The target was a transposase family protein, possibly a single domain of it, from the Cardinium endosymbiont of Tipula unca. The site was a mostly helical surface with an adjoining loop, and the binder was a nanobody, numbered here sequentially along its chain.

Target sequence: MALTYKKLSKYPHSLRRLVGIELSQLNAILTSLTPIWSKHLRNSYDRPGRYYKHDLGSMVSLLLIYYRSYTTQEFVGYLFDLDKSNVCRIIKKLEPLLASRF

Starting nanobody: QVQLVESGGGLVQAEGSLRLSCLVSGDVFSYLEMGWYRQAPGKQREFVARIYRNGSPEYADSVRGRFTISKDNSKKTLYLQMGSLQPEDTAVYYCRLIVYRSYWGQGTQVTVSS

The two are predicted to dock like this:
Amino acid sequence: MALTYKKLSKYPHSLRRLVGIELSQLNAILTSLTPIWSKHLRNSYDRPGRYYKHDLGSMVSLLLIYYRSYTTQEFVGYLFDLDKSNVCRIIKKLEPLLASRF
Amino acid sequence: QVQLVESGGGLVQAEGSLRLSCLVSGDVFSYLEMGWYRQAPGKQREFVARIYRNGSPEYADSVRGRFTISKDNSKKTLYLQMGSLQPEDTAVYYCRLIVYRSYWGQGTQVTVSS
Repeated sequence: MALTYKKLSKYPHSLRRLVGIELSQLNAILTSLTPIWSKHLRNSYDRPGRYYKHDLGSMVSLLLIYYRSYTTQEFVGYLFDLDKSNVCRIIKKLEPLLASRF
Repeated sequence: QVQLVESGGGLVQAEGSLRLSCLVSGDVFSYLEMGWYRQAPGKQREFVARIYRNGSPEYADSVRGRFTISKDNSKKTLYLQMGSLQPEDTAVYYCRLIVYRSYWGQGTQVTVSS
């Protein structure tokens, strides 16, 4: 059973312990990223694999868990049902966006 | 499984009004935006309006001031209120939802006669 933002958001105490911030803070981050990420997805065309397996909330949660737990990309991939290469791609794409905002 | 169903199209006189609806079925918890696009015969599909999850709208210049996009999250429905319609607004109108990819509806025909 893969972790998702939907599952995590049902249990705010568990979310805070895993991702390191409150649900309200995570939601503020998602609101700020939404226009940027939506533009990225709108502009994606003609490339195989342009679809992401998970929504933006799940991918940001993955990134925050990765940095908080000091674990491997393979381990967070297991939690979110992604292989290491997809985790790496998510981190490379989202990390600069989060750094420029927070 | 996500499905989009457009309705409310039809034949209308110039300067008339129509309201399009798009019903979203499925579990769409974390969507980024919804929008309307249109395609006239022989033309590329073009952007009409979008609305982000937080309610902020954007419009193509050709429809700004005449069309209003809105949503009702409780009914899982996207709307496009079209006013001051002109023959050049004649097209098939498509609903689009962006989550981790784009989802498209089947389209609804709008025909504006002079």

At the start, the binder's CDR1 lay against the target's Y5, K6, D55 and the helix running from T34 to R42. CDR2 met target P35 and R42, while CDR3 reached L41, R42 and the loop around H54.

All structures and effects came from comparing computed models, and none was measured. Each mutant was made from, and compared with, the best design so far, called the reference.

## Mutant 1: R50E

Relative to the reference, R50E was predicted to bind far worse. Binder R50, in CDR2, had rested against target R42 despite their shared positive charge. Glutamate might seem the natural partner, yet the mutant could not be placed reliably on the target. Arginine's packing may have mattered more than the repulsion.

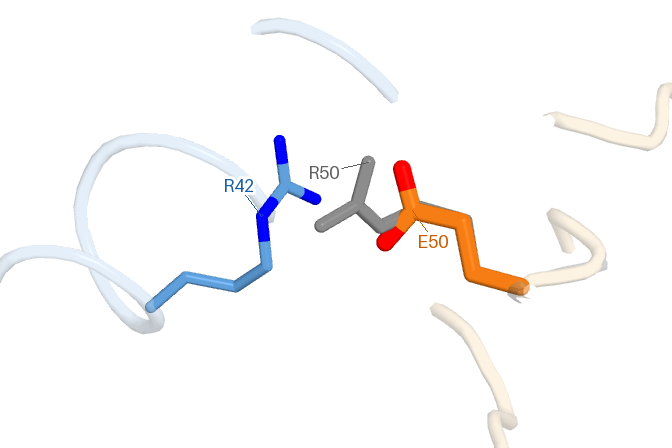
R50E near target R42, overlaid on the reference pose, with the old side chain gray, the new one orange and target residues blue. Throughout, dashed lines are the polar contacts of just the one model drawn; some don't hold up in repeat predictions, and the text doesn't count them.

## Mutant 2: D27K/S30A/E33G/R50G

Modeled together, D27K/S30A/E33G/R50G appeared to impair binding severely. The edits removed the side chains behind the binder's salt bridges (D27 to target K6, E33 to target R42), S30's hydrogen bond to target D55 and R50's packing. No dependable pose emerged, and no single edit could be blamed.

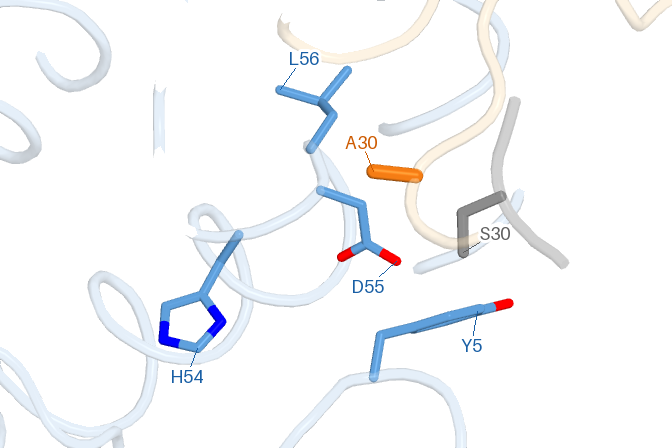
S30A overlaid on the reference pose, with target Y5, H54, D55 and L56.

## Mutant 3: F29Y/R53W/S56G/R96I

In the F29Y/R53W/S56G/R96I mutant, the binder's predicted hold was stronger. In CDR2, R53 had made no lasting contact, whereas W53 lay against target Y5, L30 and T34 and hydrogen-bonded to T34. A large ring plausibly suited this largely nonpolar patch, though the edit was never tested alone.

Binder I96 kept its predecessor's contact with target R42, position 56 stayed off the target, and Y29 lost F29's contacts with target Y5 and K6. Binder Y37 and N54 gained hydrogen bonds to target R42 and T31, respectively, while D27's salt bridge and S30's hydrogen bond disappeared. This mutant became the reference.

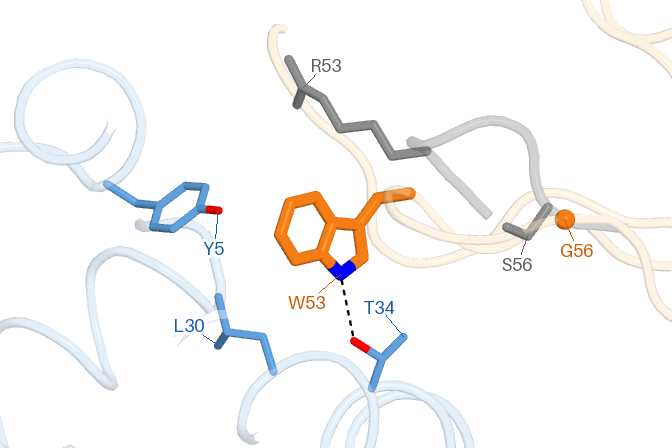
R53W/S56G with target Y5, L30 and T34, the old binder overlaid on the new pose.

## Mutant 4: S30M

S30M probably bound better than the reference, according to the model. Binder S30, in CDR1, had only grazed target D55, but methionine reached target Y5, L30 and L56, suggesting that its flexible, nonpolar chain filled a hydrophobic recess. Binder D27 regained its salt bridge and Y29 settled against target Y5 and K6, although the Y37 and W53 hydrogen bonds and the I96 contact were lost. The edit was carried forward.

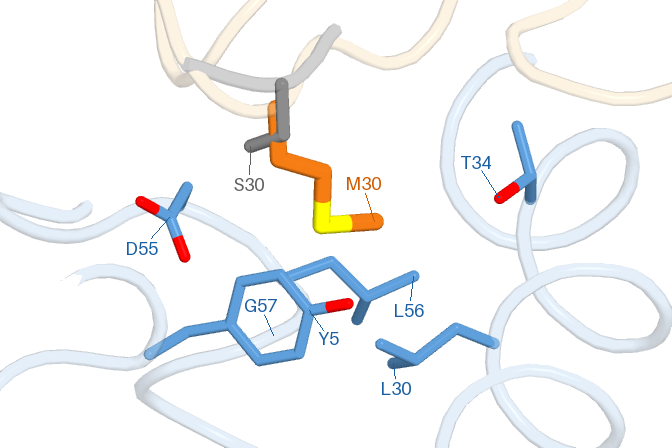
S30M with target Y5, L30, T34, D55, L56 and G57, the old binder overlaid on the new pose.

## Mutant 5: D27G/L32G/N54Y/Y100F

The model of D27G/L32G/N54Y/Y100F pointed to greatly impaired binding, with no trustworthy pose. Binder L32 had nestled among target T34, W37, S38, L41 and L56, and glycine could not fill that space. The other edits removed D27's charge, replaced N54's hydrogen-bonding amide and took the hydroxyl from Y100, so the cause remained unresolved.

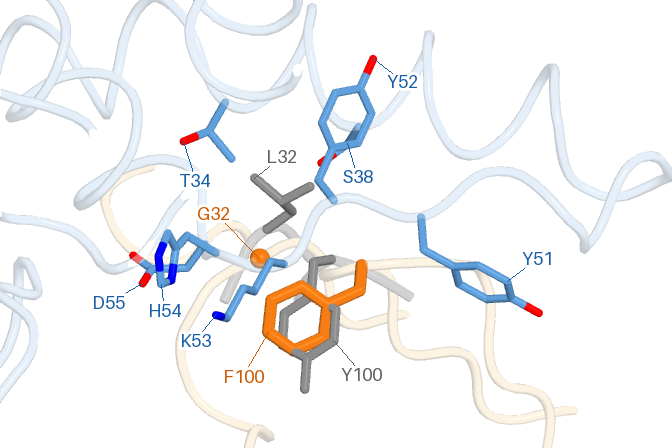
Y100F/L32G with target T34, S38 and the stretch from Y51 to D55.

## Mutant 6: M30I/I98M/V99H/Y100I

With M30I/I98M/V99H/Y100I, the computed hold on the target was far weaker, and the binder's position was uncertain. In CDR3, I98 and V99 had been marginal contacts, but Y100 had lain along target Y52, K53 and H54. Losing that ring, or putting a shorter, branched residue in place of M30, could have contributed.

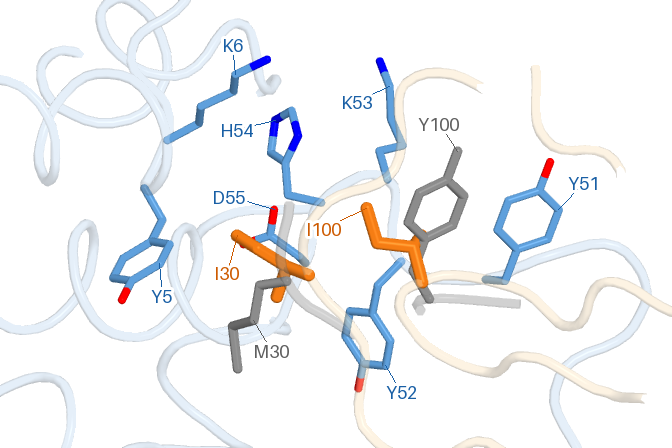
M30I/Y100I overlaid on the reference pose, with target Y5, K6 and Y51 to D55.

## Mutant 7: D27G/Y29W/I98S/R101K

Against the reference, D27G/Y29W/I98S/R101K was expected to bind much worse. Binder D27 had paired with target K6, and Y29 had touched target Y5 and K6 and hydrogen-bonded to S9. In CDR3, I98 had brushed the target helix and R101 had met target Y51. With both ends of the interface altered, no credible pose was found.

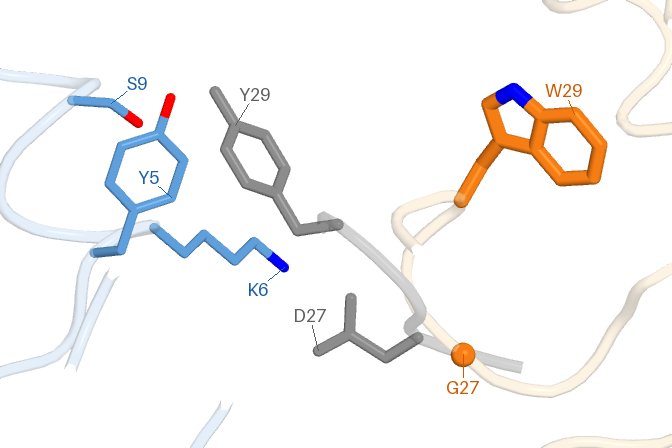
Y29W/D27G overlaid on the reference pose, with target Y5, K6 and S9.

## Mutant 8: L32Y

L32Y appeared in the model to damage binding badly. Tyrosine left leucine's niche beside target W37 and L56, instead touching target Y52 and hydrogen-bonding to its backbone. The binder shifted, bringing its Y31 against target K53, H54 and D55 and pulling its D27 and Y29 off the target's first helix. The ring was probably too large for the niche.

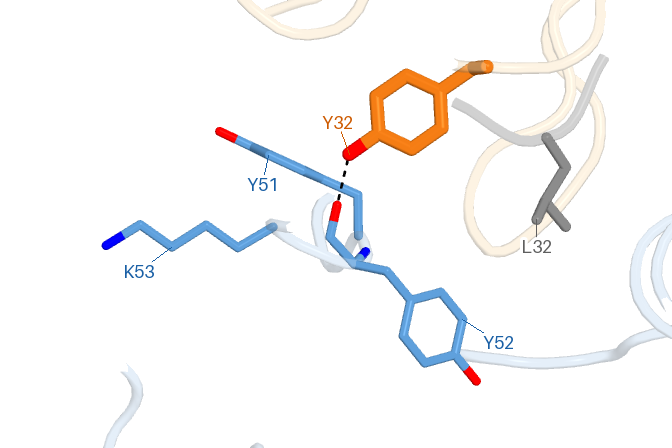
L32Y with target Y51, Y52 and K53, the old binder overlaid on the new pose.

## Mutant 9: Y52K

In the Y52K mutant, the predicted grip was much weaker, and no pose could be trusted. Binder Y52, in CDR2, had covered target T34, P35 and S38. Lysine offered no flat face for that surface and added positive charge near target K39 and R42, either of which might explain the loss.

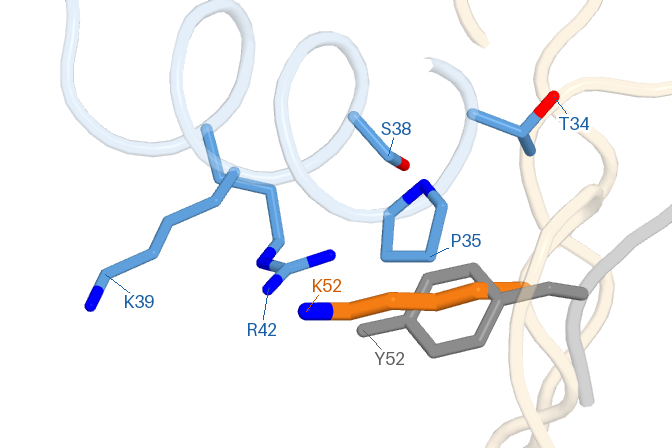
Y52K overlaid on the reference pose, with target T34, P35, S38, K39 and R42.

## Mutant 10: E33D

E33D was predicted to bind far worse than the reference. Binder E33, at the end of CDR1, had hydrogen-bonded to target S38 and formed a salt bridge with R42. Aspartate kept the charge but was one carbon shorter, and the binder no longer docked convincingly. Reach therefore seemed to matter here.

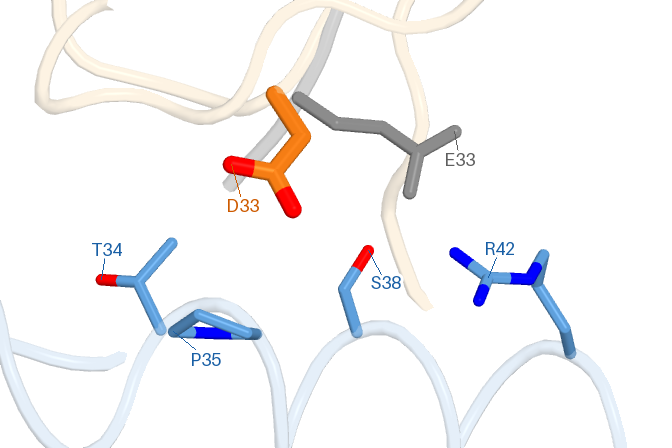
E33D overlaid on the reference pose, with target T34, P35, S38 and R42.

## Mutant 11: Y29W

Modeled alone, Y29W appeared to weaken binding sharply. Tryptophan still lay against target Y5 and K6 but lacked tyrosine's hydrogen bond to target S9. Binder M30, L32 and R50 also lost contact with target L56, L41 and R42, respectively, so the larger ring may have disturbed how the binder sat.

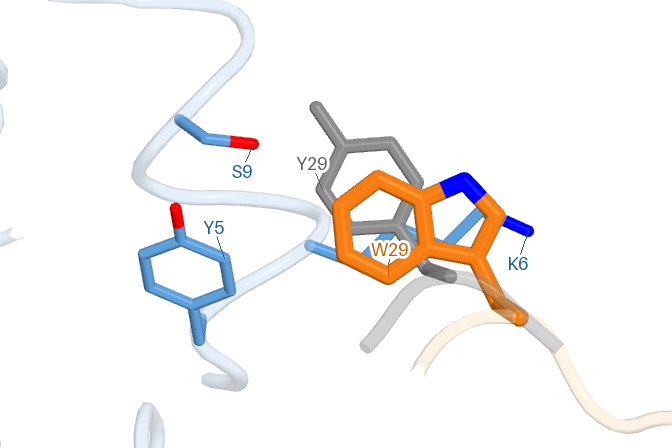
Y29W with target Y5, K6 and S9.

## Mutant 12: I98Y/S102Y

With I98Y/S102Y, the modeled hold on the target was stronger. In CDR3, I98 had only skimmed target S38, L41 and R42, whereas Y98 rested firmly on L41. Binder Y102 just reached target R42, where serine had made no lasting contact. Binder Y52 gained a hydrogen bond to R42, while L32 lost target L41 and N54 lost its hydrogen bond to target T31. Better coverage of the helix may have helped, but the edits were not separated. Both entered the reference.

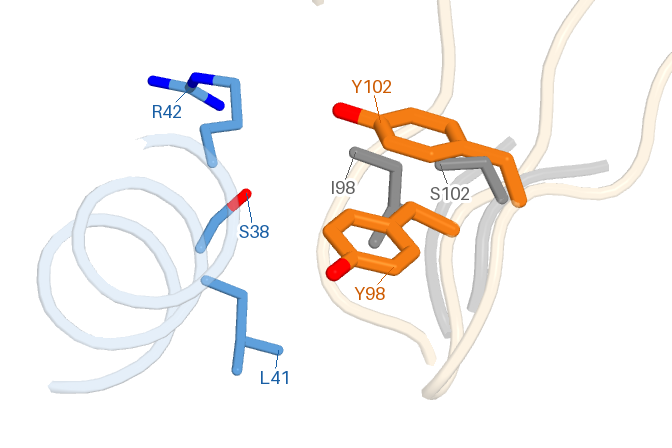
I98Y/S102Y with target S38, L41 and R42.

## Mutant 13: R50D/Y98A

Relative to the reference, R50D/Y98A probably bound far worse, with no reliable pose in the model. Alanine removed the binder's ring from target L41, and aspartate replaced the arginine lying against target R42. As with R50E, offering R42 an opposite charge brought no evident benefit, though Y98A confounded the comparison.

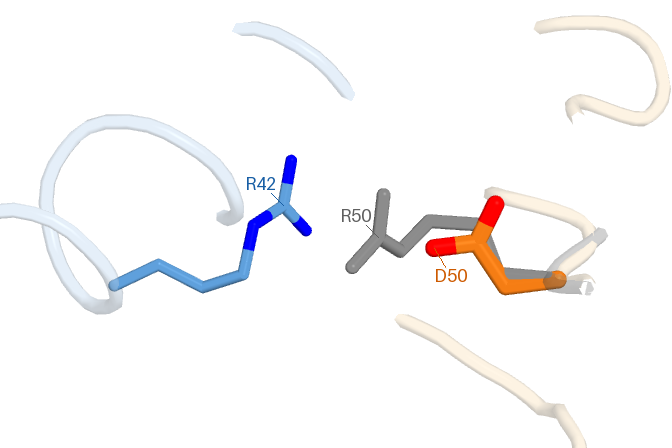
R50D overlaid on the reference pose, with target R42.

## Mutant 14: Y29D/Y31H/R50L/Y100R

When modeled, Y29D/Y31H/R50L/Y100R appeared to impair binding heavily and left the pose undetermined. Charged residues replaced the binder's rings at target Y5 and K6 (Y29) and the Y52 to H54 loop (Y100). Binder Y31 had only brushed target T34, while R50L shortened the side chain facing target R42. Lost packing was a plausible shared cause.

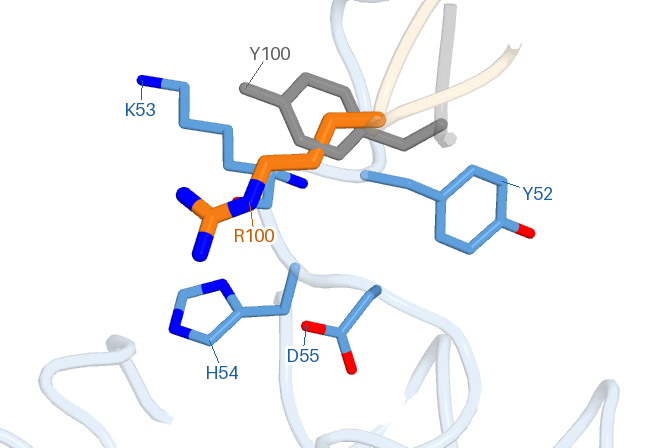
Y100R overlaid on the reference pose, with target Y52, K53, H54 and D55.

## Mutant 15: E33S/R50I

In the E33S/R50I mutant, the expected hold was far weaker, and no convincing complex formed. Both binder residues had faced target R42. Serine could not supply E33's salt bridge, and isolcucine lacked R50's length. Removing the like charge evidently did not compensate.

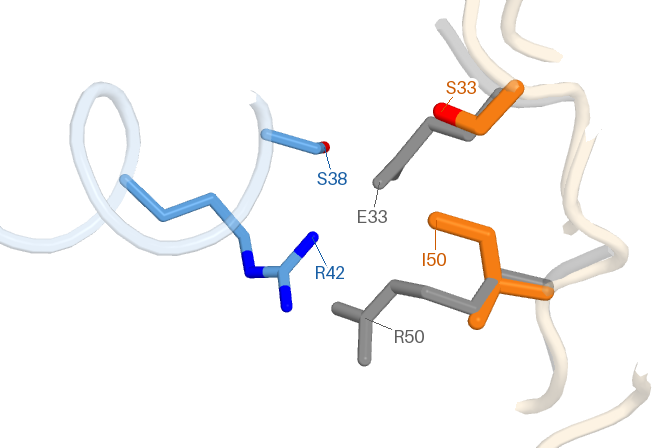
E33S/R50I overlaid on the reference pose, with target S38 and R42.

## Mutant 16: M30S/L32Q

M30S/L32Q was computed to bind much worse than the reference. Binder S30 left methionine's recess for target H54, D55 and a hydrogen bond to the K53 backbone. Binder Q32 gave up leucine's niche, hydrogen-bonding to target W37 and touching L41. As the pose shifted, binder W53 gained contacts with target T34, D55 and L56, but D27 and Y29 came away. New hydrogen bonds apparently could not replace the nonpolar packing.

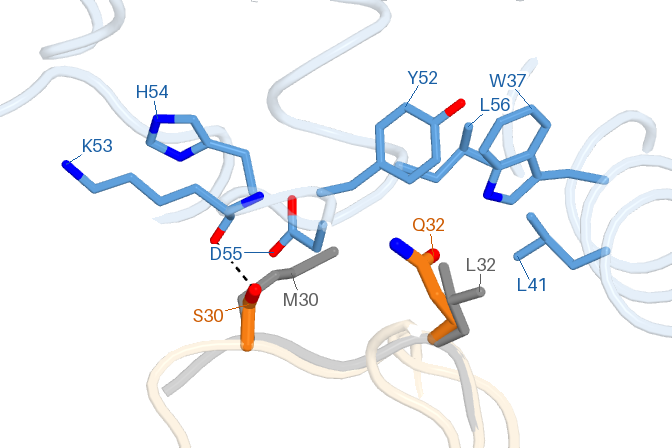
L32Q/M30S with target W37, L41 and Y52 to L56, the old binder overlaid on the new pose.

## Mutant 17: M30F

The model of M30F suggested a large loss of binding. Phenylalanine touched the same target residues as methionine: Y5, L30, D55 and L56. However, the binder moved, and its Y29, V99 and Y100 lost target Y5, D55 and Y52, respectively. The rigid ring seemingly fitted only at its neighbors' expense.

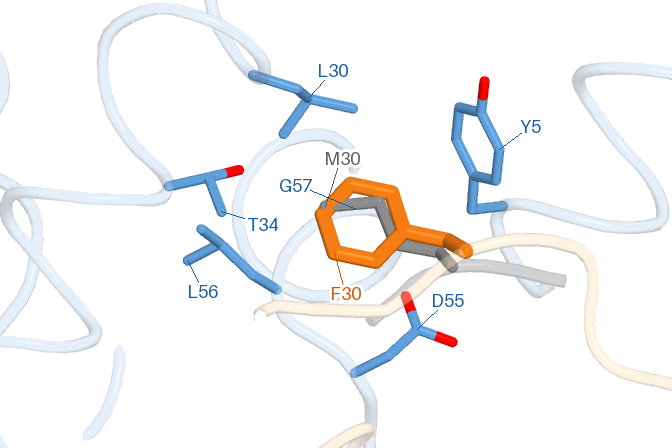
M30F with target Y5, L30, T34, D55, L56 and G57.

## Mutant 18: D27N/L32N

With D27N/L32N, the predicted hold was much weaker, and the binder could not be positioned with confidence. Binder N27 lacked the charge to pair with target K6, and N32 brought a polar amide to leucine's niche beside target W37 and L56. Either could have been responsible.

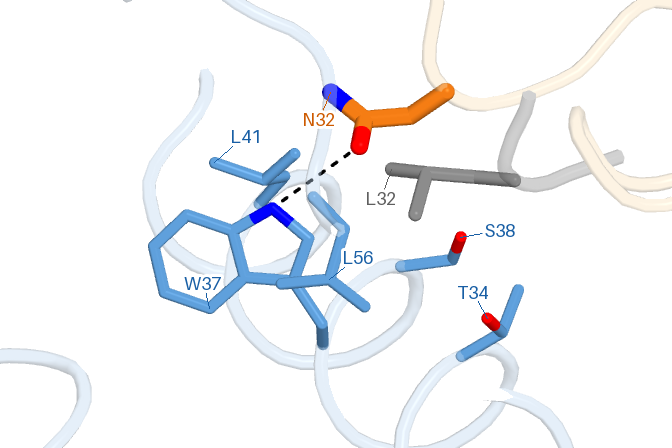
L32N with target T34, W37, S38, L41 and L56.

## The final design

The best design was mutant 12, carrying F29Y/S30M/R53W/S56G/R96I/I98Y/S102Y. It was predicted to bind far better than the starting nanobody, with moderate confidence in the modeled interface.

Final sequence: QVQLVESGGGLVQAEGSLRLSCLVSGDVYMYLEMGWYRQAPGKQREFVARIYWNGGPEYADSVRGRFTISKDNSKKTLYLQMGSLQPEDTAVYYCILYVYRYYWGQGTQVTVSS

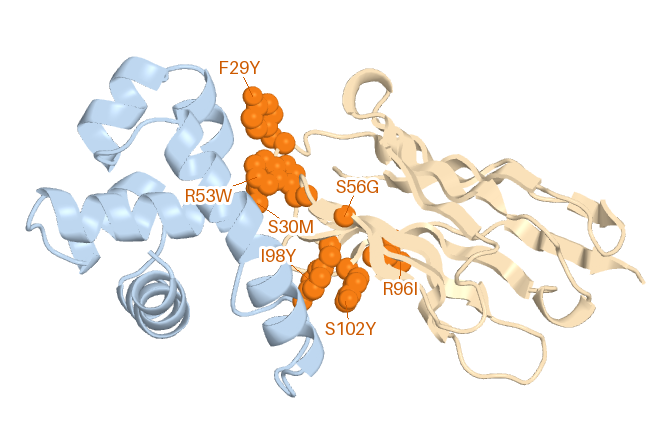
The whole final complex, with the target pale blue, the binder pale orange and side chains that differ from the start as orange spheres.

## What the target wanted

The predictions favored closely fitted nonpolar residues in the binder's CDR1: flexible methionine at 30, against target Y5, L30 and L56, and leucine at 32, beside target W37. Around target R42 they favored full-length glutamate at binder position 33, tyrosine at 52 and, despite its charge, arginine at 50. At binder position 29, tyrosine outperformed tryptophan.

Other features were supported only by combined edits: binder W53 on target L30 and T34, Y98 on target L41, Y100 along the target loop, and D27 paired with target K6.

The predictions argued against oversized rings at binder positions 29, 30 and 32, a shorter acid at 33, lysine at 52, and trading packing for hydrogen bonds or an apparently better charge match.